# Side-chain changes in a minibinder modelled against a cytochrome c

The binder covered a mostly helical surface of a cytochrome c from Reichenbachiellaceae, where charged and polar side chains surrounded a few aliphatic ones. All structures and outcomes described here were computed from predicted interfaces, and none was measured.

Target sequence: MINRYLMALMVAALFACGGGKEQNEEENSGLNSRDEIRLKQYQVQGAKIYATYCANCHQQDGKGLASLYPPLAGADYLLENLPRAACIIKNGQSKEIEVNGVTYNQMMPGNPITNLEVAEVLTYIANAWGNEAGLVGVKDVDKWIDECEEN

Starting binder, 69 residues in three helices: DSKLEKLQKDMFQRYEYYYYQYRQYQKNGDDDDDDDDDDFDDDLDDAYDELSKYFSKDQIYYKIEKYFA

Predicted complex (target, then binder):
């Protein structure tokens, strides 16, 4: 009798327990599919804007330059207040700031870019070099930039 | 098939067109007309939804990197 092999197959069905991580892809993003593509679009465009207006000072790796130019990579000053960052990108900043415990007082000029380009470059910066802030939408940037100026 | 390829090309070209139009609108700096900005965002979202019908996410990412980088 050759049918004794069938009894062993019933056990093999349990081998598929490998990891159990059904790849719950919705994990931490909270972004829908449109926002994921928009995030990618902004990151790609933002990288070009960063190279043009930002990289000479903040460097390609976002680490800045000693105590002269602050880092953007892992920067507490940036990540704690994205509206402030948008205003600085658009209008510049001349006041003394502290980034990751280091004081910086070098003037940063404003940039001749649109609010969409601010949103794009801020999205790039906020998601580069281990940063993970998600999409910075242009509608939010529009509102933030409107509120930078004092009456 | 050639019909599918033409459709995919047309859909991505429409997305490129809407994104380009939005960038040009922003350069004109018309702040008094916020309703137009909202309409353009809706048009971009609609164009993205159409892309998602004919491309995988990875294909969209590849095209964005190729044509916008």
């Amino acid at each position: 009798m050759i049918n004794r092999y069938l009894m062993a197959l019933m056990v093999a069905a349990l081998f598929a327990c490998g990891g159990g991580k059904e790849q719950n892809e919705e994990e931490n993003s909270g972004l829908n599919s449109r926002d994921e593509i928009r995030l990618k679009q902004y990151q790609v465009q933002g990288a070009k804007i960063y190279a043009t207006y930002c990289a000479n000072c903040h460097q390609q790796d976002g680490k800045g330059l000693a105590s002269l130019y602050p880092p953007l990579a892992g920067a507490d000053y940036l990540l704690e207040n994205l509206p402030r960052a948008a205003c600085i990108i658009k209008n510049g900043q001349s006041k003394e700031i502290e980034v990751n415990g280091v004081t910086y007082n070098q003037m940063m000029p404003g940039n001749p870019i649109t609010n969409l380009e601010v949103a794009e470059v801020l999205t790039y910066i906020a998601n580069a070099w281990g940063n993970e802030a998600g999409l910075v939408g242009v509608k939010d940037v529009d509102k933030w930039i409107d509120e930078c100026e004092e009456n | 098939d050639s019909k599918l390829e033409k459709l995919q090309k047309d859909m991505f070209q429409r997305y490129e067109y809407y994104y380009y139009q939005y960038r040009q609108y922003q350069k004109n700096g018309d702040d008094d007309d916020d309703d137009d900005d909202d309409d353009f965002d809706d048009d971009l979202d609609d164009a993205y939804d159409e892309l998602s019908k004919y491309f995988s996410k990875d294909q969209i990412y590849y095209k964005i990197e190729k044509y916008f980088a």

Each mutant carried the binder changes named in its heading and was compared with the incumbent, the best design up to that point.

## Arginine in place of Tyr15, isoleucine in place of Tyr48

Tyr15, in helix 1, hydrogen-bonded to target Gln41. Tyr48, in helix 2, lay against target Ser33, Arg34 and Ile37 and hydrogen-bonded to the Ser33 backbone. Introducing these changes was predicted to lower binding sharply. No reliable complex emerged, so neither change could be singled out.

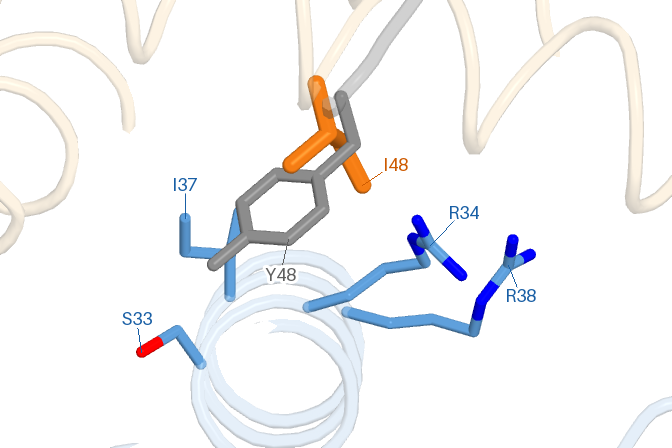
Isoleucine (orange) in place of Tyr48 (gray), with target Ser33, Arg34, Ile37 and Arg38 (blue). Each close-up shows one of several predicted models, with close polar atoms joined by dashes; the description keeps to bonds found in a majority of the models.

## Phenylalanine in place of Tyr15, lysine in place of Arg23

Tyr15 bonded to target Gln41, while Arg23, also in helix 1, touched target Leu116 and formed salt bridges with Glu117 and Glu120. Predicted binding after these changes was much weaker, with no dependable pose. Phenylalanine lacks the hydroxyl, and lysine, although positive, may bridge neighbouring carboxylates less well than arginine.

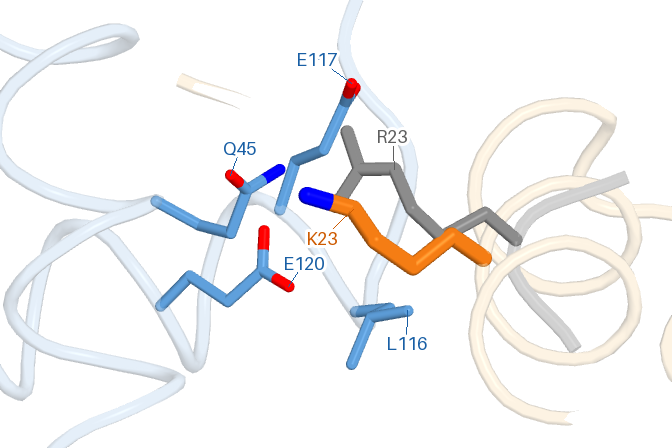
Lysine in place of Arg23, overlaid on the earlier pose near target Leu116, Glu117 and Glu120.

## Phenylalanine in place of Tyr19, aspartate in place of Tyr61

Tyr19, in helix 1, rested on target Gln41 and hydrogen-bonded to Glu120. Tyr61, in helix 3, covered target Ile37 and Lys40. The mutant was expected to fall far short of the incumbent in binding. Its placement was uncertain; losing either the hydroxyl or the ring could have contributed.

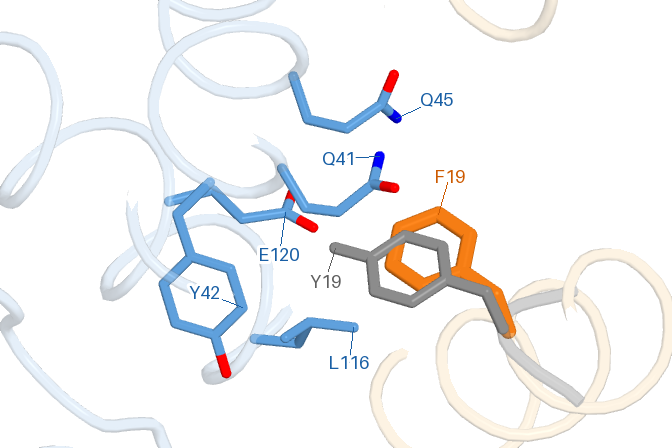
Phenylalanine in place of Tyr19, overlaid on the earlier pose near target Gln41 and Glu120.

## Phenylalanine in place of Arg23, methionine in place of Leu44

Arg23 paired with target Glu117 and Glu120, whereas Leu44, in helix 2, only grazed target Arg38. These changes were predicted to reduce binding greatly. No convincing complex formed, plausibly because an uncharged ring could not replace the salt bridges.

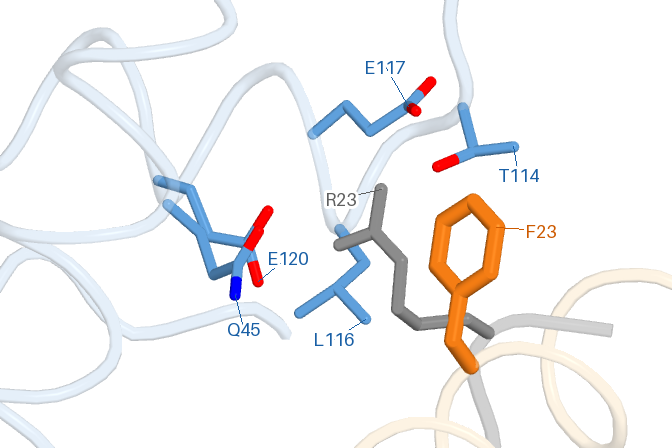
Phenylalanine in place of Arg23, with target Leu116, Glu117 and Glu120.

## Glutamate in place of Arg23, isoleucine in place of Ala69

Arg23 engaged the target's glutamate pair, and the terminal Ala69 brushed target Val44 and Lys48. Modelled binding afterwards was far weaker. The pose was unresolved, but charge repulsion between Glu23 and those glutamates was a likely contributor.

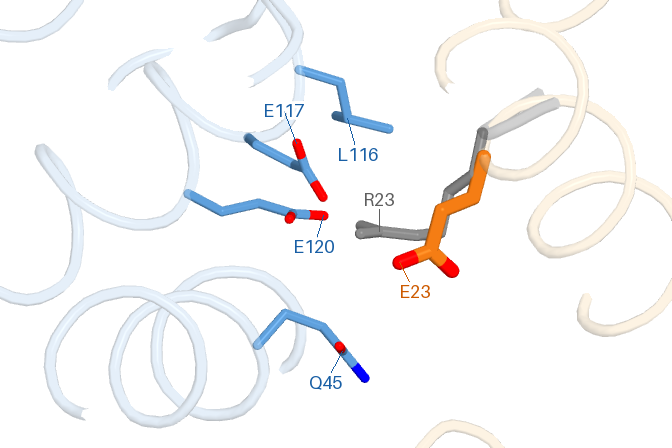
Glutamate in place of Arg23, with target Leu116, Glu117 and Glu120.

## Lysine in place of Asp49, valine in place of Phe68

Asp49, in helix 2, formed a salt bridge with target Arg34. Phe68, in helix 3, lay on target Gln41 and Gln45, and its backbone bonded to Lys48. The mutant was expected to bind far less well than the incumbent and had no trustworthy pose. Lysine might have repelled Arg34, and valine offered less packing surface.

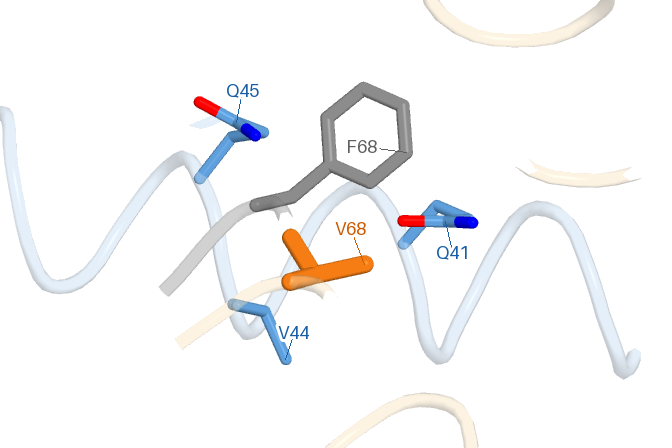
Valine in place of Phe68, with target Gln41, Val44 and Gln45.

## Aspartate in place of Tyr48, valine in place of Ala69

Tyr48 covered target Ser33, Arg34 and Ile37, while Ala69 lightly contacted target Val44 and Lys48. Introducing this pair was predicted to lower binding severely. The binder could not be placed reliably; a short, charged aspartate probably suited Ile37 poorly.

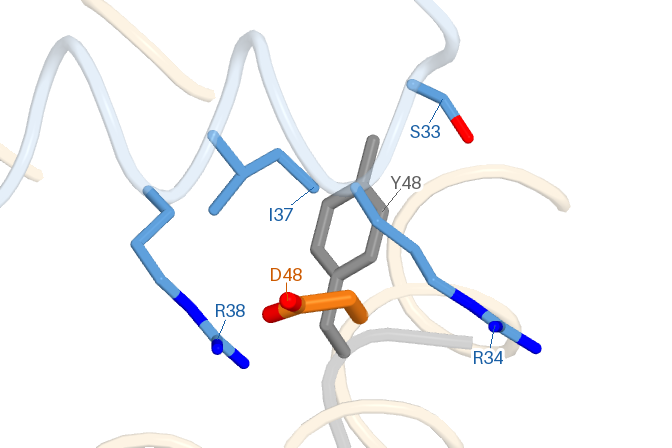
Aspartate in place of Tyr48, with target Ser33, Arg34, Ile37 and Arg38.

## Arginine in place of Lys27, leucine in place of Ser52

Lys27, in the loop after helix 1, touched target Thr114. Ser52, in helix 2, had no persistent contact. Computed binding after these changes was stronger, and the mutant became the incumbent. Arg27 formed a salt bridge with target Glu117, and Leu52 met Ser33 and Ile37. Either gain might have offset the lost bridge between binder Asp45 and target Arg34.

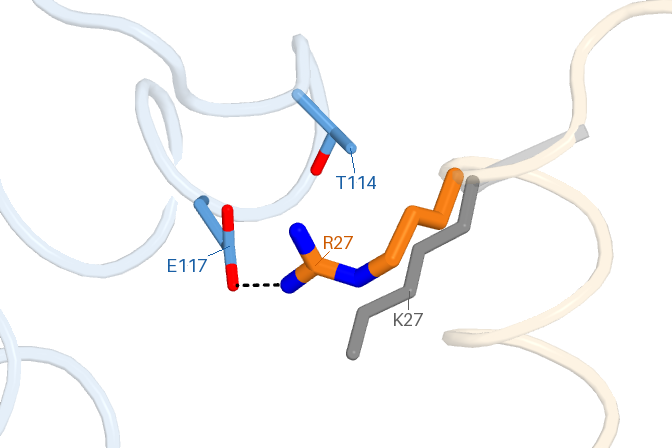
Arginine in place of Lys27 near target Thr114 and Glu117, with the old binder overlaid on the new pose.

## Histidine in place of Tyr19, tyrosine in place of Ile64

Tyr19 spanned target Gln41 and Glu120, and Ile64, in helix 3, sat among target Lys40, Gln41 and Val44. The mutant was expected to trail the incumbent badly in binding. No credible pose was found. Histidine may have been too short to reach Glu120, or tyrosine too bulky for position 64.

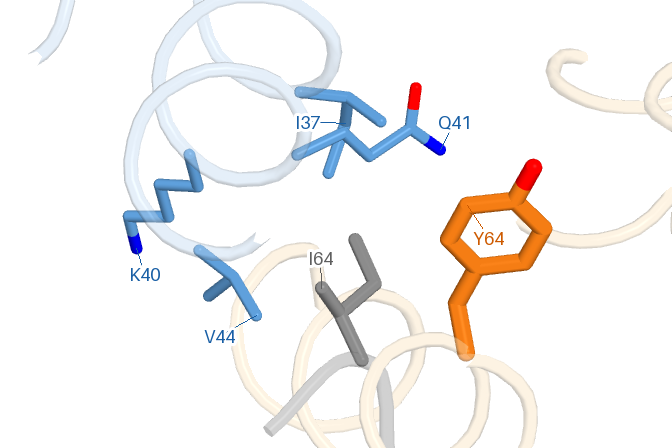
Tyrosine in place of Ile64, with target Ile37, Lys40, Gln41 and Val44.

## Tyrosine in place of Gln26, glutamate in place of Tyr61

Loop residue Gln26 touched target Thr114 and Leu116, and Tyr61 covered target Ile37 and Lys40. These changes were predicted to leave binding essentially intact and were not kept. Tyr26 additionally reached target Val138, while Glu61 retained Lys40, lost Ile37 and approached the like-charged Glu36. A gain and a loss may have cancelled.

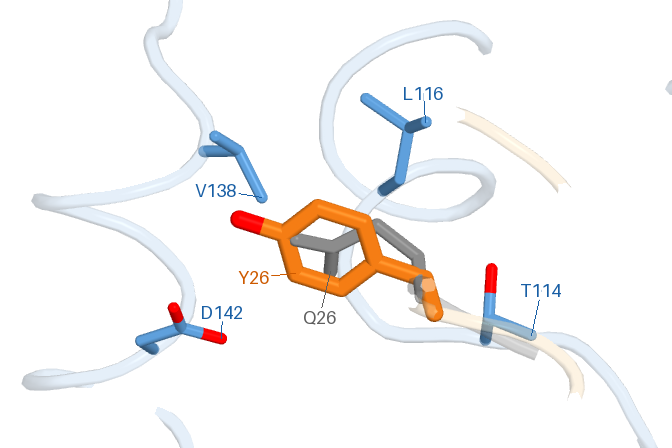
Tyrosine in place of Gln26 near target Thr114, Leu116 and Val138, with the old binder overlaid on the new pose.

## Alanine in place of Tyr18, isoleucine in place of Leu44

Tyr18, in helix 1, made no lasting contact, and Leu44 skimmed target Arg38. Predicted binding afterwards was about the same, so the incumbent stood. Ala18 and Ile44 were similarly peripheral, which probably explained the tolerance. Elsewhere, binder Arg23 and Glu65 gained packing against target Glu117 and Val44, respectively.

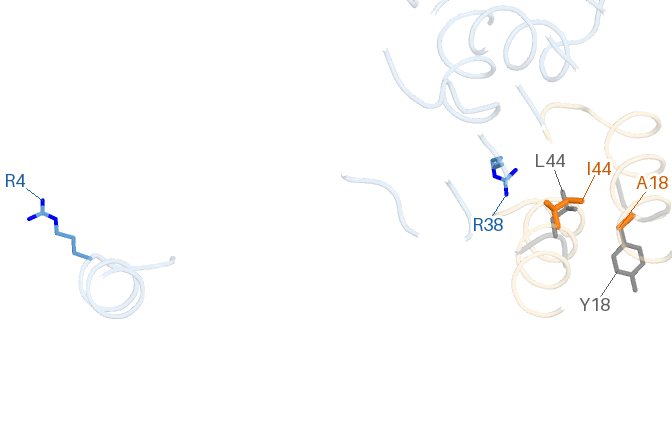
Isoleucine in place of Leu44 and alanine in place of Tyr18, with target Arg4 and Arg38.

## Isoleucine in place of Tyr48, glutamate in place of Gln59

In the incumbent, Tyr48 lay against target Arg34, Ile37 and Arg38, while Gln59, in helix 3, had no regular partner. The mutant was expected to surpass the incumbent in binding, and replaced it. Ile48 kept the same neighbours, and Glu59 remained unengaged. Binder Leu44 settled against target Arg38 and binder Lys57 against Ile37, which Leu52 released. A compact hydrophobic residue may have allowed closer packing, though its effect was not isolated. The earlier loss with Ile48 might therefore have reflected Arg15 or the different background.

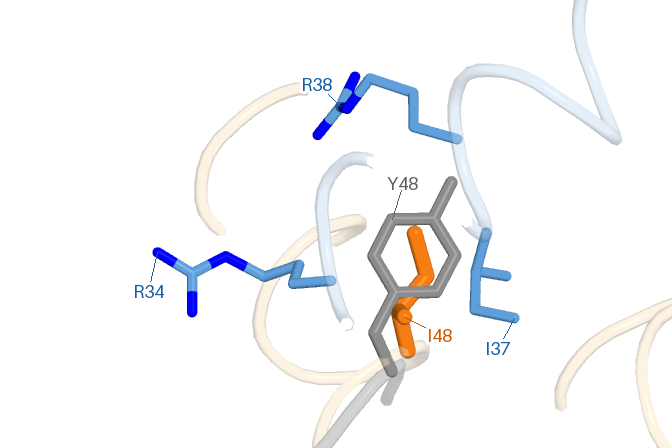
Isoleucine in place of Tyr48, with target Arg34, Ile37 and Arg38.

## Lysine in place of Gln13, asparagine in place of Asp30

Neither Gln13, in helix 1, nor loop residue Asp30 consistently contacted the target. Introducing these changes was predicted to leave binding about level, and they were dropped. Lys13 stayed clear and Asn30 only brushed target Asn115, apparently too little to matter.

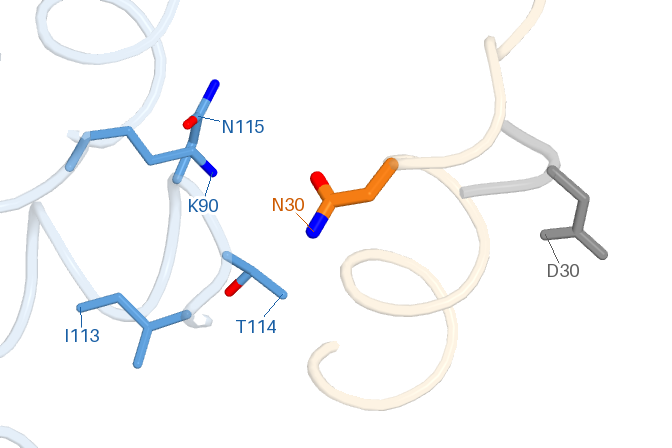
Asparagine in place of Asp30 near target Thr114 and Asn115, with the old binder overlaid on the new pose.

## Valine in place of Ala47, serine in place of Ala69

Ala47, in helix 2, had no stable contact, and Ala69 grazed target Val44 and Lys48. Modelled binding after these changes was stronger, and both were carried forward. Their own contacts were unchanged and did not explain the gain. The pose shifted, however, separating binder Asp37 from target Asp142 and perhaps easing repulsion.

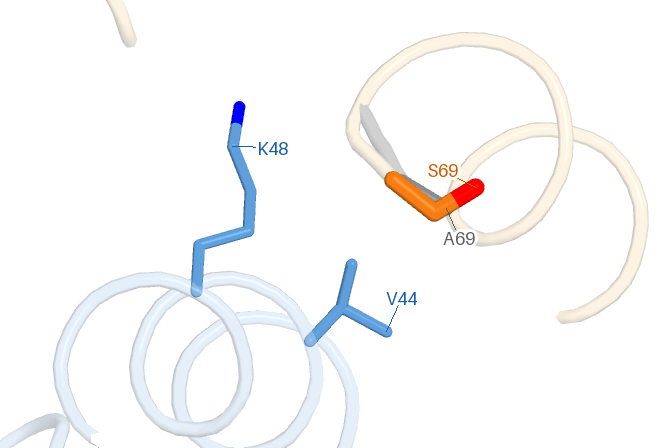
Serine in place of Ala69 near target Val44 and Lys48, with the old binder overlaid on the new pose.

## Phenylalanine in place of Tyr15, isoleucine in place of Leu44

Tyr15 both touched and hydrogen-bonded to target Gln41, and Leu44 now leaned on target Arg38. The mutant was expected to fall well below the incumbent in binding. Both positions kept their packing, but the hydrogen bond vanished. The pose moved, breaking the bond from binder Tyr22 to target Tyr42 and returning binder Asp37 toward target Asp142, despite new polar contacts elsewhere. Because Ile44 had been tolerated earlier, the missing hydroxyl was the likelier cause.

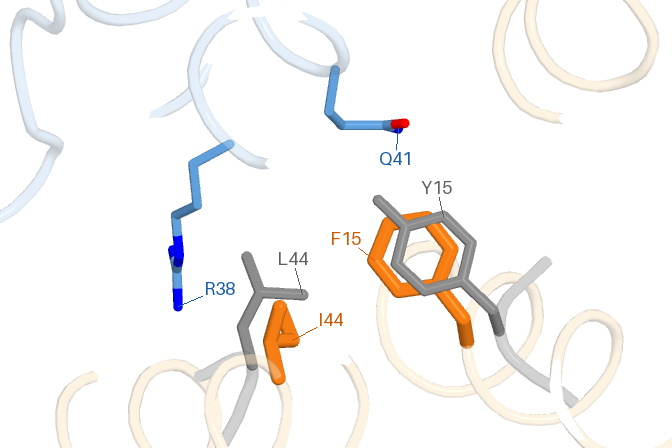
Phenylalanine in place of Tyr15 and isoleucine in place of Leu44, with target Arg38 and Gln41.

## Methionine in place of Phe12, leucine in place of Tyr18

Neither of these helix 1 residues had a steady target partner. The changes were predicted to lower binding steeply. Their replacements also stayed clear, yet the pose shifted, and binder Tyr22, Asp41 and Asp42 lost contacts with target Tyr42, Val138 and Lys139, respectively. Direct contacts offered no explanation. Since alanine had been tolerated at position 18, altered packing within the binder around position 12 was one possibility.

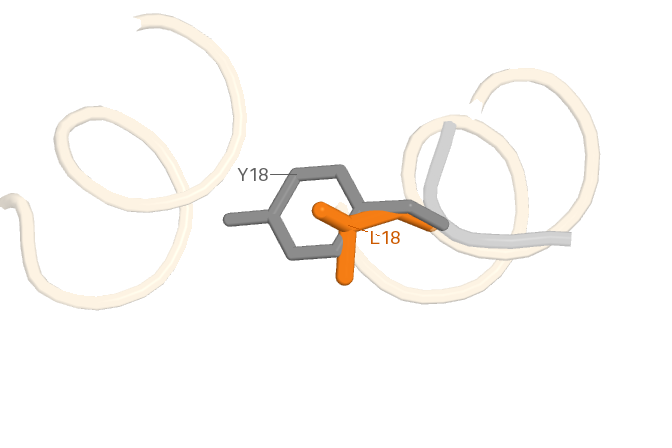
Leucine in place of Tyr18, with the old binder overlaid on the new pose and no target residue close enough to draw.

## Phenylalanine in place of Tyr15, serine in place of Tyr19

Both tyrosines lay against target Gln41; Tyr15 hydrogen-bonded to it and Tyr19 to target Glu120. Predicted binding after these changes was much weaker. Phe15 scarcely reached Gln41, while Ser19 bonded to Gln41 instead of Glu120. The pose shifted, and binder Tyr22 again lost target Tyr42. Serine's hydroxyl apparently could not make up for the tyrosines' reach and bonding.

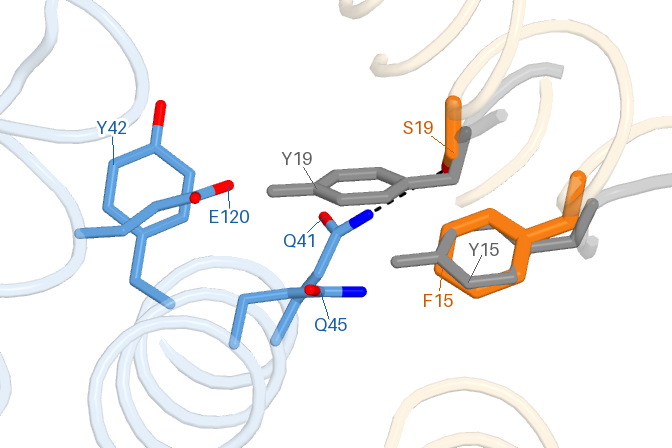
Serine in place of Tyr19 and phenylalanine in place of Tyr15, with target Gln41 and Glu120.

## The resulting design and the target's preferences

The best design carried Arg27, Val47, Ile48, Leu52, Glu59 and Ser69. It had a confidently modelled interface and was predicted to bind far better than the starting binder.

Final sequence: DSKLEKLQKDMFQRYEYYYYQYRQYQRNGDDDDDDDDDDFDDDLDDVIDELLKYFSKDEIYYKIEKYFS

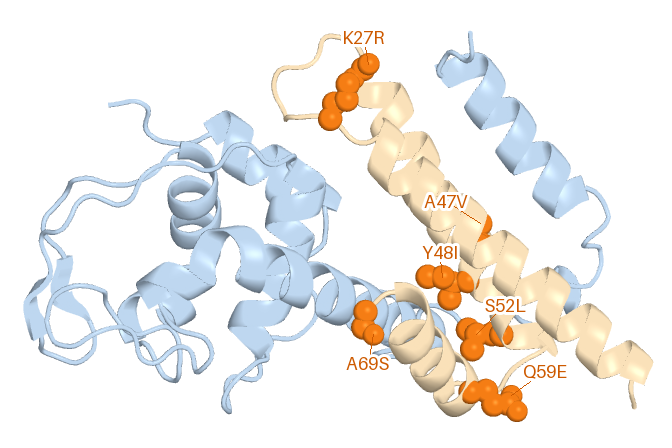
The final complex, with the target pale blue, the binder pale orange and side chains differing from the start as orange spheres.

Changes always came in pairs, so preferences at single positions remained inferences. In helix 1, the predictions favored Tyr15 and Tyr19, bonding to target Gln41 and Glu120, and Arg23, bridging target Glu117 and Glu120. Every mutant that replaced one of these had far weaker predicted binding. Binder Tyr22 added hydrogen bonds to target Arg38 and Tyr42, whereas the salt bridge from Arg27 did not persist in the final model.

Around target Ser33, Ile37 and the stems of Arg34 and Arg38, the predictions favored aliphatic side chains such as binder Ile48 and Leu52. Binder aspartates 41, 42, 45 and 49 complemented target Arg34, Arg38 and Lys139. In helix 3, Ile60, Tyr61, Ile64 and Phe68 covered the target from Ile37 to Val44, with binder Lys57 and Glu65 pairing with target Glu36 and Lys40.

The predictions argued against removing the hydroxyls at binder positions 15 and 19, reversing the charge at 23 or 49, placing aspartate at 48, enlarging Ile64 or shrinking Phe68. They also favored caution with residues outside the interface, whose replacement could move the whole pose.